The target was a hemerythrin family protein.

Target sequence: MSRQWKPSFCSQDPQVDEDHRALFKLLDQLATHRRESDLEDLNGLLDQLLEYTFAHFSREENAMRIAGYPKLARHSEQHEAMRKALIESLRTVARGQVALPTFIQHLKDSFTYHFETDDMTFVTWEKARQAPEKKSDMPIQAGRSPRRGPLPTYSLGPGC

Starting binder sequence: MDPVIRRLKELKEDIKEVLREIRAYLRASTGGRSRAFHRFFANIAQEIIRLYERDIRERERRLR

Computed backbone of the complex, before any changes:
Amino acid sequence: MSRQWKPSFCSQDPQVDEDHRALFKLLDQLATHRRESDLEDLNGLLDQLLEYTFAHFSREENAMRIAGYPKLARHSEQHEAMRKALIESLRTVARGQVALPTFIQHLKDSFTYHFETDDMTFVTWEKARQAPEKKSDMPIQAGRSPRRGPLPTYSLGPGC
Amino acid sequence: MDPVIRRLKELKEDIKEVLREIRAYLRASTGGRSRAFHRFFANIAQEIIRLYERDIRERERRLR
Repeated sequence: MSRQWKPSFCSQDPQVDEDHRALFKLLDQLATHRRESDLEDLNGLLDQLLEYTFAHFSREENAMRIAGYPKLARHSEQHEAMRKALIESLRTVARGQVALPTFIQHLKDSFTYHFETDDMTFVTWEKARQAPEKKSDMPIQAGRSPRRGPLPTYSLGPGC
Repeated sequence: MDPVIRRLKELKEDIKEVLREIRAYLRASTGGRSRAFHRFFANIAQEIIRLYERDIRERERRLR
């Protein structure tokens, strides 16, 4: 079952958004390519996933640091837990204790869960800080944000 | 030492142990499918080690 990118997944950082879109594409490719007879193709997809998630984790943590995200330390702990879980999954599948399709499904579920929970918490926090309302100060909030109507959100499209 | 860096180094050593186990299977393997299977996981373990080393170096650089 593939997962589709949704406009509600967009953050305030276009590079992070591109990282997440590329991740969803890779996870969809992994879901359709679970046959053990195609190990070379699977190896290429897994190499891309690994390189991407290491680069994305680093880029995301840096964006959180710059934004002052109060849960950065907890988020980094989740990234570390995912790395540890990956190592244990490799150990079990290499020993023949877990089938290759099960290993691939675990990877897909783990990255999807992390995005939908931990990453989306940051996205939600980031959006709340960008909202122009409710501040007692008025001088610095004379921005373009008053146009939160349907038109701007409809123009984001499927890709961001 | 930074606690995140320490834990990353510990995880790197764990994956090195897994890679050693996979290579032992490769040396003992006589079947084509079994050898391809273990080569696949050995390649992934090596890539993970490389990525950990890069991440550790980048984090150490930021702490200076």

All structures and outcomes described here were predicted computationally, and none was measured.

The first trial changed binder Glu47 to Lys in helix 2, where the glutamate had lain near the like-charged target Glu51. The variant's affinity was estimated to be higher than that of the starting design, and it became the incumbent, the design on which further substitutions were made. Lys47 packed against target Asp47 and formed a salt bridge with it. Exchanging repulsion for attraction at this acidic patch probably accounted for the gain.

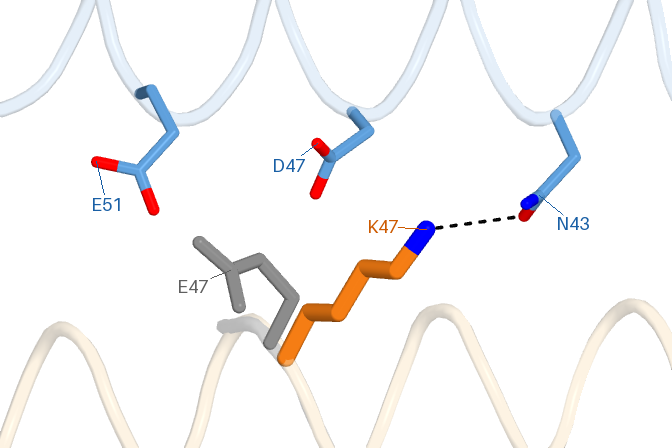
Binder Glu47 to Lys, with the old side chain in gray, the new one in orange, and target Asn43, Asp47 and Glu51 in blue. Here and below, any dashes link polar atoms that lie close in one sampled model; the discussion ignores those that don't recur across predictions.

Trial 2 changed binder Asp14 to Met in helix 1. The aspartate had only grazed target Ile87 and Arg91. According to the model, the substitution probably raised affinity, and it was carried forward. Met14 rested against target Lys84 and Ile87, whose hydrocarbon portions likely suited a flexible, nonpolar side chain better than a short, charged one.

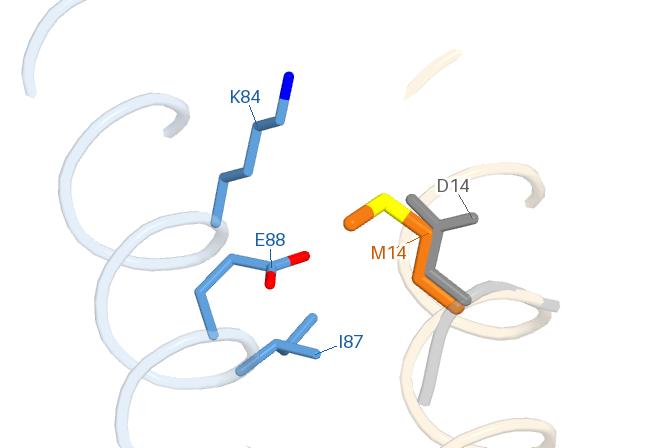
Binder Asp14 to Met, with target Lys84, Ile87 and Glu88.

Trial 3 combined binder Glu17 to Gly in helix 1 with Ser34 to Asn and His38 to Tyr in helix 2. Only His38 had engaged the target consistently, through a hydrogen bond to the Ala94 backbone. Predicted binding resembled that of the incumbent, which was retained. Tyr38 merely brushed target Ala94, and Gly17 and Asn34 made no lasting contact. Binder Tyr25 gained packing against target Ala94, while binder Glu21 lost packing against target Arg95, so small effects may have cancelled.

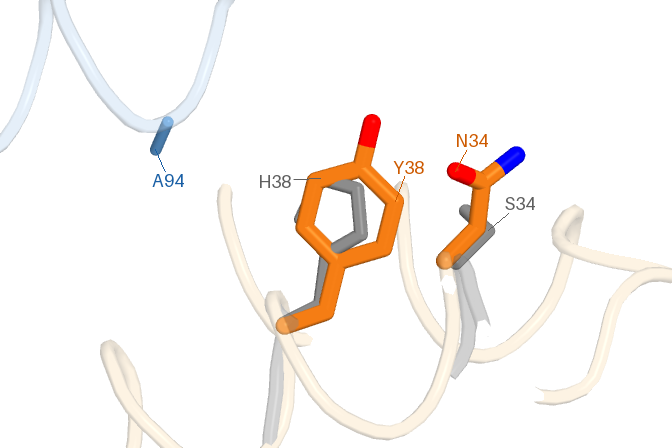
Binder His38 to Tyr and Ser34 to Asn, with target Ala94.

Trial 4 changed binder Arg64 to Gln at the C-terminus, which had no persistent contact with the target. Following the substitution, the modelled complex was about equally stable, and the incumbent stood. Gln64 was likewise unengaged. Binder Lys47 gained packing against target Glu51, and binder Arg59 lost both a salt bridge to target Glu61 and an unfavorable approach to target Arg83, with no evident net effect.

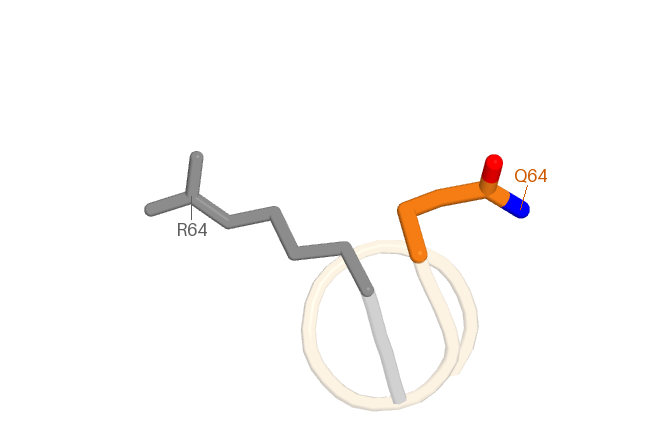
Binder Arg64 to Gln, with no target residue near enough to be shown.

Trial 5 changed binder Arg54 to Tyr in helix 2, where the arginine had formed a salt bridge with target Glu51. In essence, predicted binding moved neither up nor down, and the substitution was not kept. Tyr54 found no regular partner on the target, and binder Arg59 no longer lay near target Arg83. The lost salt bridge apparently contributed little, as is common for ion pairs exposed to water.

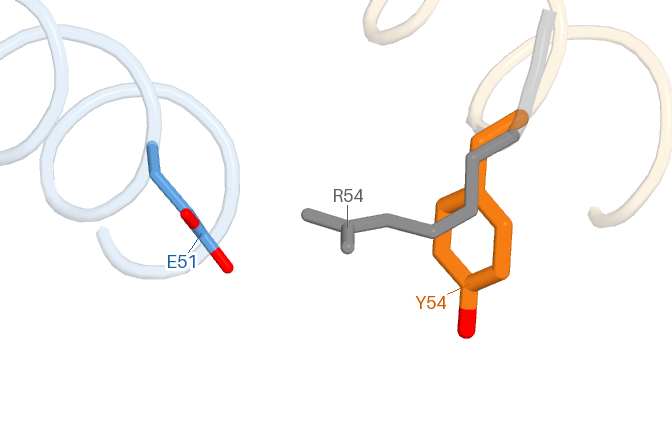
Binder Arg54 to Tyr, with target Glu51.

Trial 6 changed binder Ile15 to Phe in helix 1. The isoleucine had packed against target Ile87. The computed verdict was a large loss, and the incumbent remained. Phe15 reached target Leu86, Ile87 and Leu90, and binder Glu17 and Phe37 gained contacts with target Arg91 and Leu100, respectively. However, binder Glu21 and Tyr25 lost packing against target Arg95, as did binder Tyr52 against target Ile87. The bulky ring may have shifted the helices, disturbing the overall fit despite its added contacts.

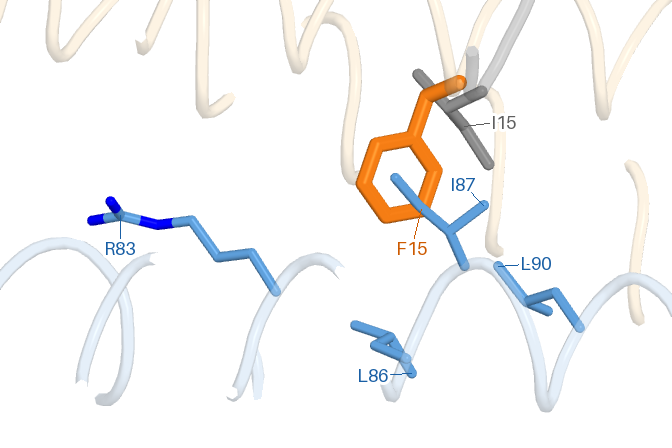
Binder Ile15 to Phe, with target Arg83, Leu86, Ile87 and Leu90.

Trial 7 changed binder Arg54 to Lys, again replacing a salt-bridge partner of target Glu51. The variant's affinity was estimated to be close to that of the incumbent, which stayed in place. Lys54 scarcely reached target Glu51, and binder Phe41 lost contact with target Leu90. Together with the tyrosine variant, this suggested that little depended on the ion pair at position 54.

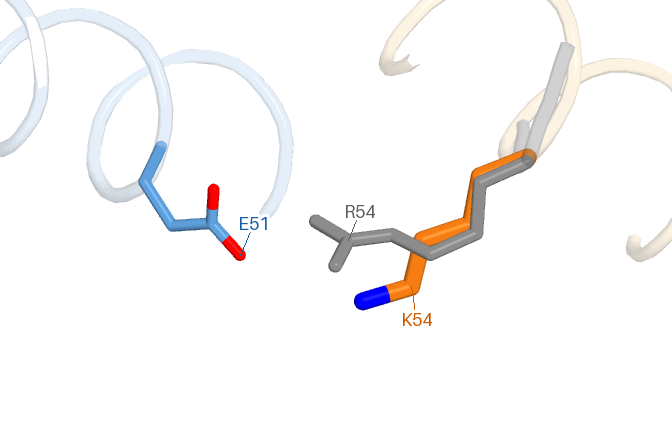
Binder Arg54 to Lys, with target Glu51.

Trial 8 changed binder Tyr52 to Leu in helix 2. The tyrosine had lain against target Phe54, Arg83 and Ile87. Per the model, the substitution probably boosted affinity greatly, and the variant became the incumbent. Leu52 retained only the contact with target Phe54, but binder Met14, Phe41 and Lys47 gained packing against target Glu88, Ala94 and Leu50, respectively. The smaller side chain plausibly let both helices settle more closely onto the target.

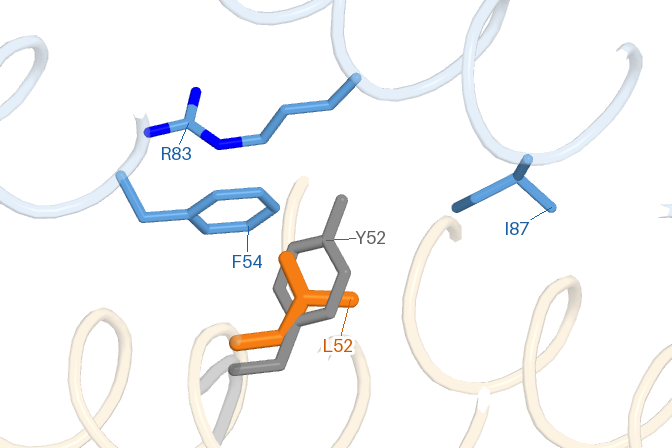
Binder Tyr52 to Leu, with target Phe54, Arg83 and Ile87.

Trial 9 combined binder His38 to Phe, Phe41 to Val and Arg64 to Gln. In helix 2, His38 had hydrogen-bonded to the backbone of target Ala94, and Phe41 had contacted target Leu90, Val93, Ala94 and Leu100; Arg64 had been unengaged. Predicted binding surpassed that of the incumbent, and all three substitutions were kept. Phe38 only skimmed target Ala94, Val41 packed against target Leu90, and Gln64 remained free. Binder Tyr25, Phe37 and Ile48 gained contacts with target Ala94, Val93 and Ile87, respectively. Reduced bulk at position 41 may have let these residues approach, and Arg64 to Gln had earlier been neutral alone, but no single substitution could be credited.

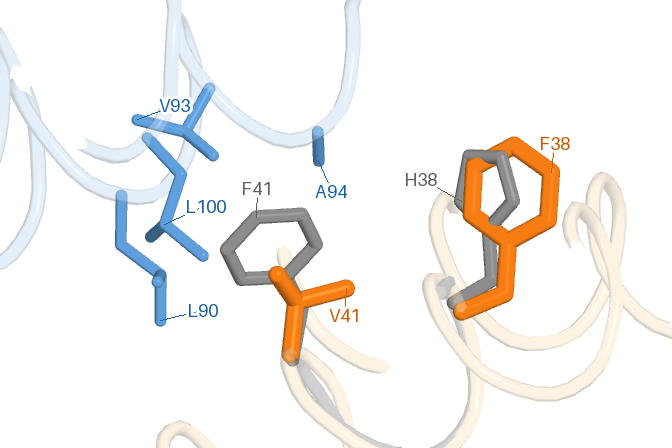
Binder Phe41 to Val and His38 to Phe, with target Leu90, Val93, Ala94 and Leu100.

Trial 10 changed binder Leu51 to Ile in helix 2, where the leucine had touched target Leu50, Glu51 and Phe54. Following the substitution, the complex was predicted to be less stable, and the variant was set aside. Ile51 still met target Leu50 and Phe54 but not Glu51. Binder Lys47 lost its packing and salt bridge with target Asp47, and binder Ile48 parted from target Ile87. Branching closer to the backbone probably fitted this site less well.

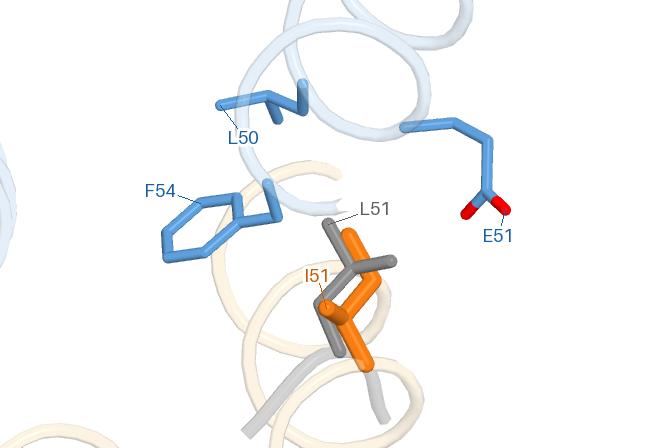
Binder Leu51 to Ile, with target Leu50, Glu51 and Phe54.

Trial 11 changed binder Arg7 to Lys in helix 1. In the incumbent, the arginine had made only marginal contact with target Glu80. The substitution left computed binding essentially where it was and was not adopted. Lys7 packed against target Glu80, but exchanging one long, positive side chain for another seemingly mattered little here.

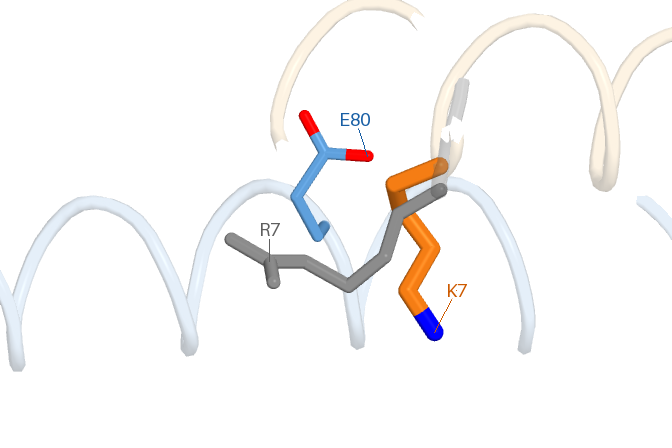
Binder Arg7 to Lys, with target Glu80.

Trial 12 combined binder Arg7 to Met and Ile22 to Arg in helix 1 with Glu58 to Leu in helix 2. Arg7 had grazed target Glu80, Ile22 had packed against target Ala94, and Glu58 had lacked a consistent contact. The predicted result was a loss, and none of the three was kept. Met7 lay against target Glu80 and binder Val41 gained contact with target Ala94, but neither Arg22 nor Leu58 engaged the target. Loss of nonpolar packing at position 22 was a plausible cause, although it was not tested alone.

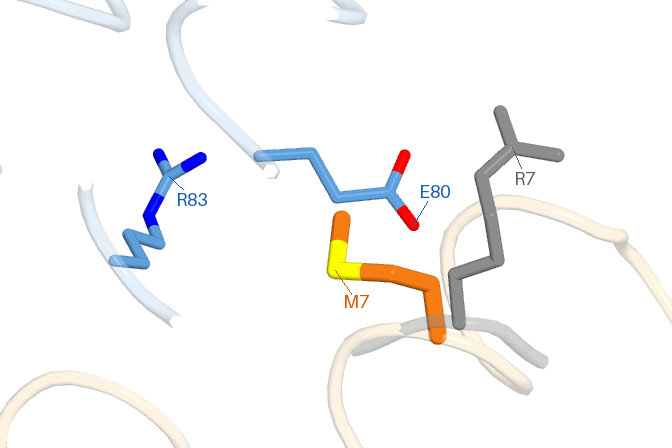
Binder Arg7 to Met, with target Glu80 and Arg83.

Trial 13 combined binder Tyr25 to Arg, Phe38 to Tyr and Val41 to Gln. Tyr25, in helix 1, had rested on target Ala94 and Arg95, Phe38 had brushed target Ala94, and Val41 had contacted target Leu90. Estimated affinity was close to that of the incumbent, which was retained. Arg25 kept both contacts and hydrogen-bonded to the backbone of target Ala94, which Tyr38 hardly touched, while Gln41 met target Val93 instead of Leu90. Binder Val18 and Ile22 gained packing against target Leu90, as did binder Phe37 against target Leu39. These additions may have offset the cost of a polar glutamine on a nonpolar surface.

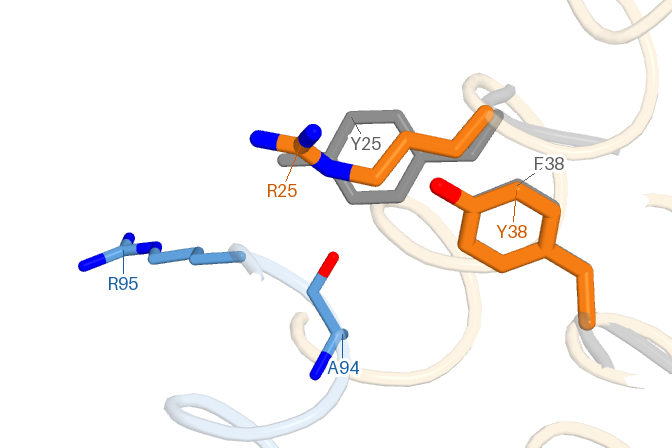
Binder Tyr25 to Arg and Phe38 to Tyr, with target Ala94 and Arg95.

Trial 14 changed binder Glu21 to Gln in helix 1. The glutamate had formed salt bridges with target Arg91 and Arg95 and packed against the latter. The model indicated that affinity was probably unaltered, and the incumbent stood. Gln21 made only glancing contact with either arginine. The salt bridges may have returned little more than the cost of stripping water from the charges.

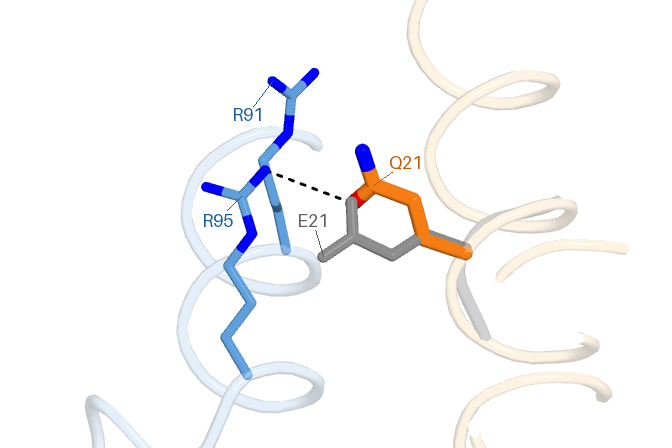
Binder Glu21 to Gln, with target Arg91 and Arg95.

Trial 15 changed binder Leu52 to Tyr, where the leucine had packed against target Phe54. Modelled binding trailed that of the incumbent, so leucine was retained. Tyr52 again touched target Phe54, Arg83 and Ile87, but binder Leu11, Met14 and Ile48 lost contact with target Arg83, Glu88 and Ile87, respectively. As in trial 8, the larger ring appeared to make its contacts at the expense of other binder residues.

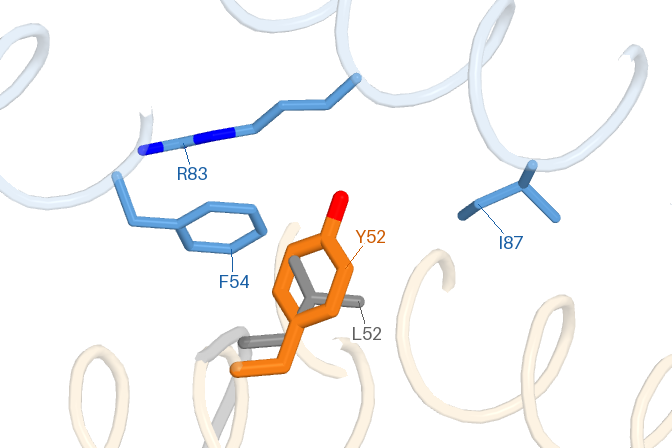
Binder Leu52 to Tyr, with target Phe54, Arg83 and Ile87.

Trial 16 changed binder Leu8 to Phe in helix 1, where the leucine had lain against target Arg83. After the substitution, the computed complex was about as stable as before, and the incumbent was unchanged. Phe8 kept that contact, while binder Asp55 lost its salt bridge to the same arginine. The site seemed to accommodate a ring without benefiting from it.

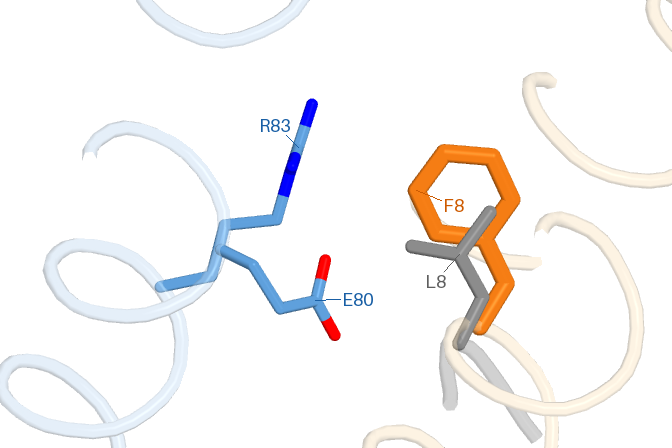
Binder Leu8 to Phe, with target Glu80 and Arg83.

Trial 17 changed binder Tyr25 to Arg on its own, at the position contacting target Ala94 and Arg95. Overall, this pushed predicted binding in neither direction, and tyrosine was kept. Arg25 packed against target Arg95, bringing like charges together, and lacked the backbone hydrogen bond seen in trial 13. The contacts did not explain why no penalty followed.

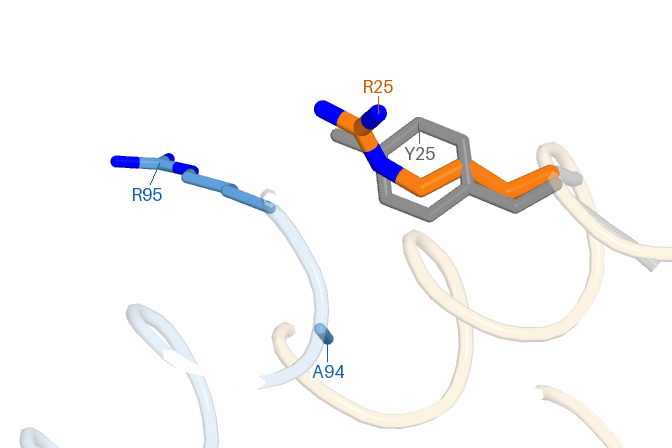
Binder Tyr25 to Arg, with target Ala94 and Arg95.

The best design overall was the variant from trial 9, which ranked far above the start and had a confidently predicted interface. It carried Asp14 to Met, His38 to Phe, Phe41 to Val, Glu47 to Lys, Tyr52 to Leu and Arg64 to Gln.

Final binder sequence: MDPVIRRLKELKEMIKEVLREIRAYLRASTGGRSRAFFRFVANIAQKIIRLLERDIRERERRLQ

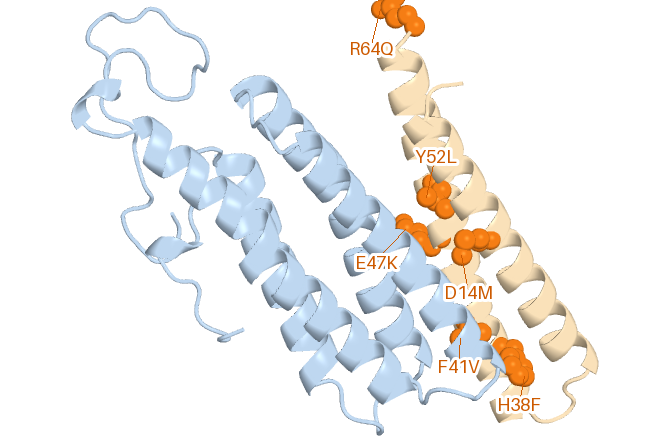
The final complex, with the target in pale blue, the binder in pale orange and the side chains that differ from the start as orange spheres.

Taken together, the predictions favored a closely fitted nonpolar face spanning both binder helices. In helix 1, binder Leu11, Met14 and Ile15 gathered around target Ile87, while binder Val18 and Ile22 met target Arg91 and Ala94. In helix 2, binder Phe40, Val41, Ile44, Ile48, Leu51 and Leu52 covered a surface that included target Leu46, Leu50, Phe54, Leu86 and Leu90. The preferred binder side chains were methionine at 14, isoleucine at 15, leucine at 51 and 52, and a positive lysine at 47 facing target Asp47 and Glu51; Phe38 and Val41 were supported only in combination. Binder positions 7, 8, 21, 25, 54 and 64 tolerated the single substitutions tried, even where salt bridges were lost. The predictions disfavored acidic residues at binder positions 14 and 47, aromatic rings at 15 and 52, isoleucine at 51 and, less certainly, arginine at 22. They favored side chains that let the whole face settle onto the target over those that merely made more contacts of their own.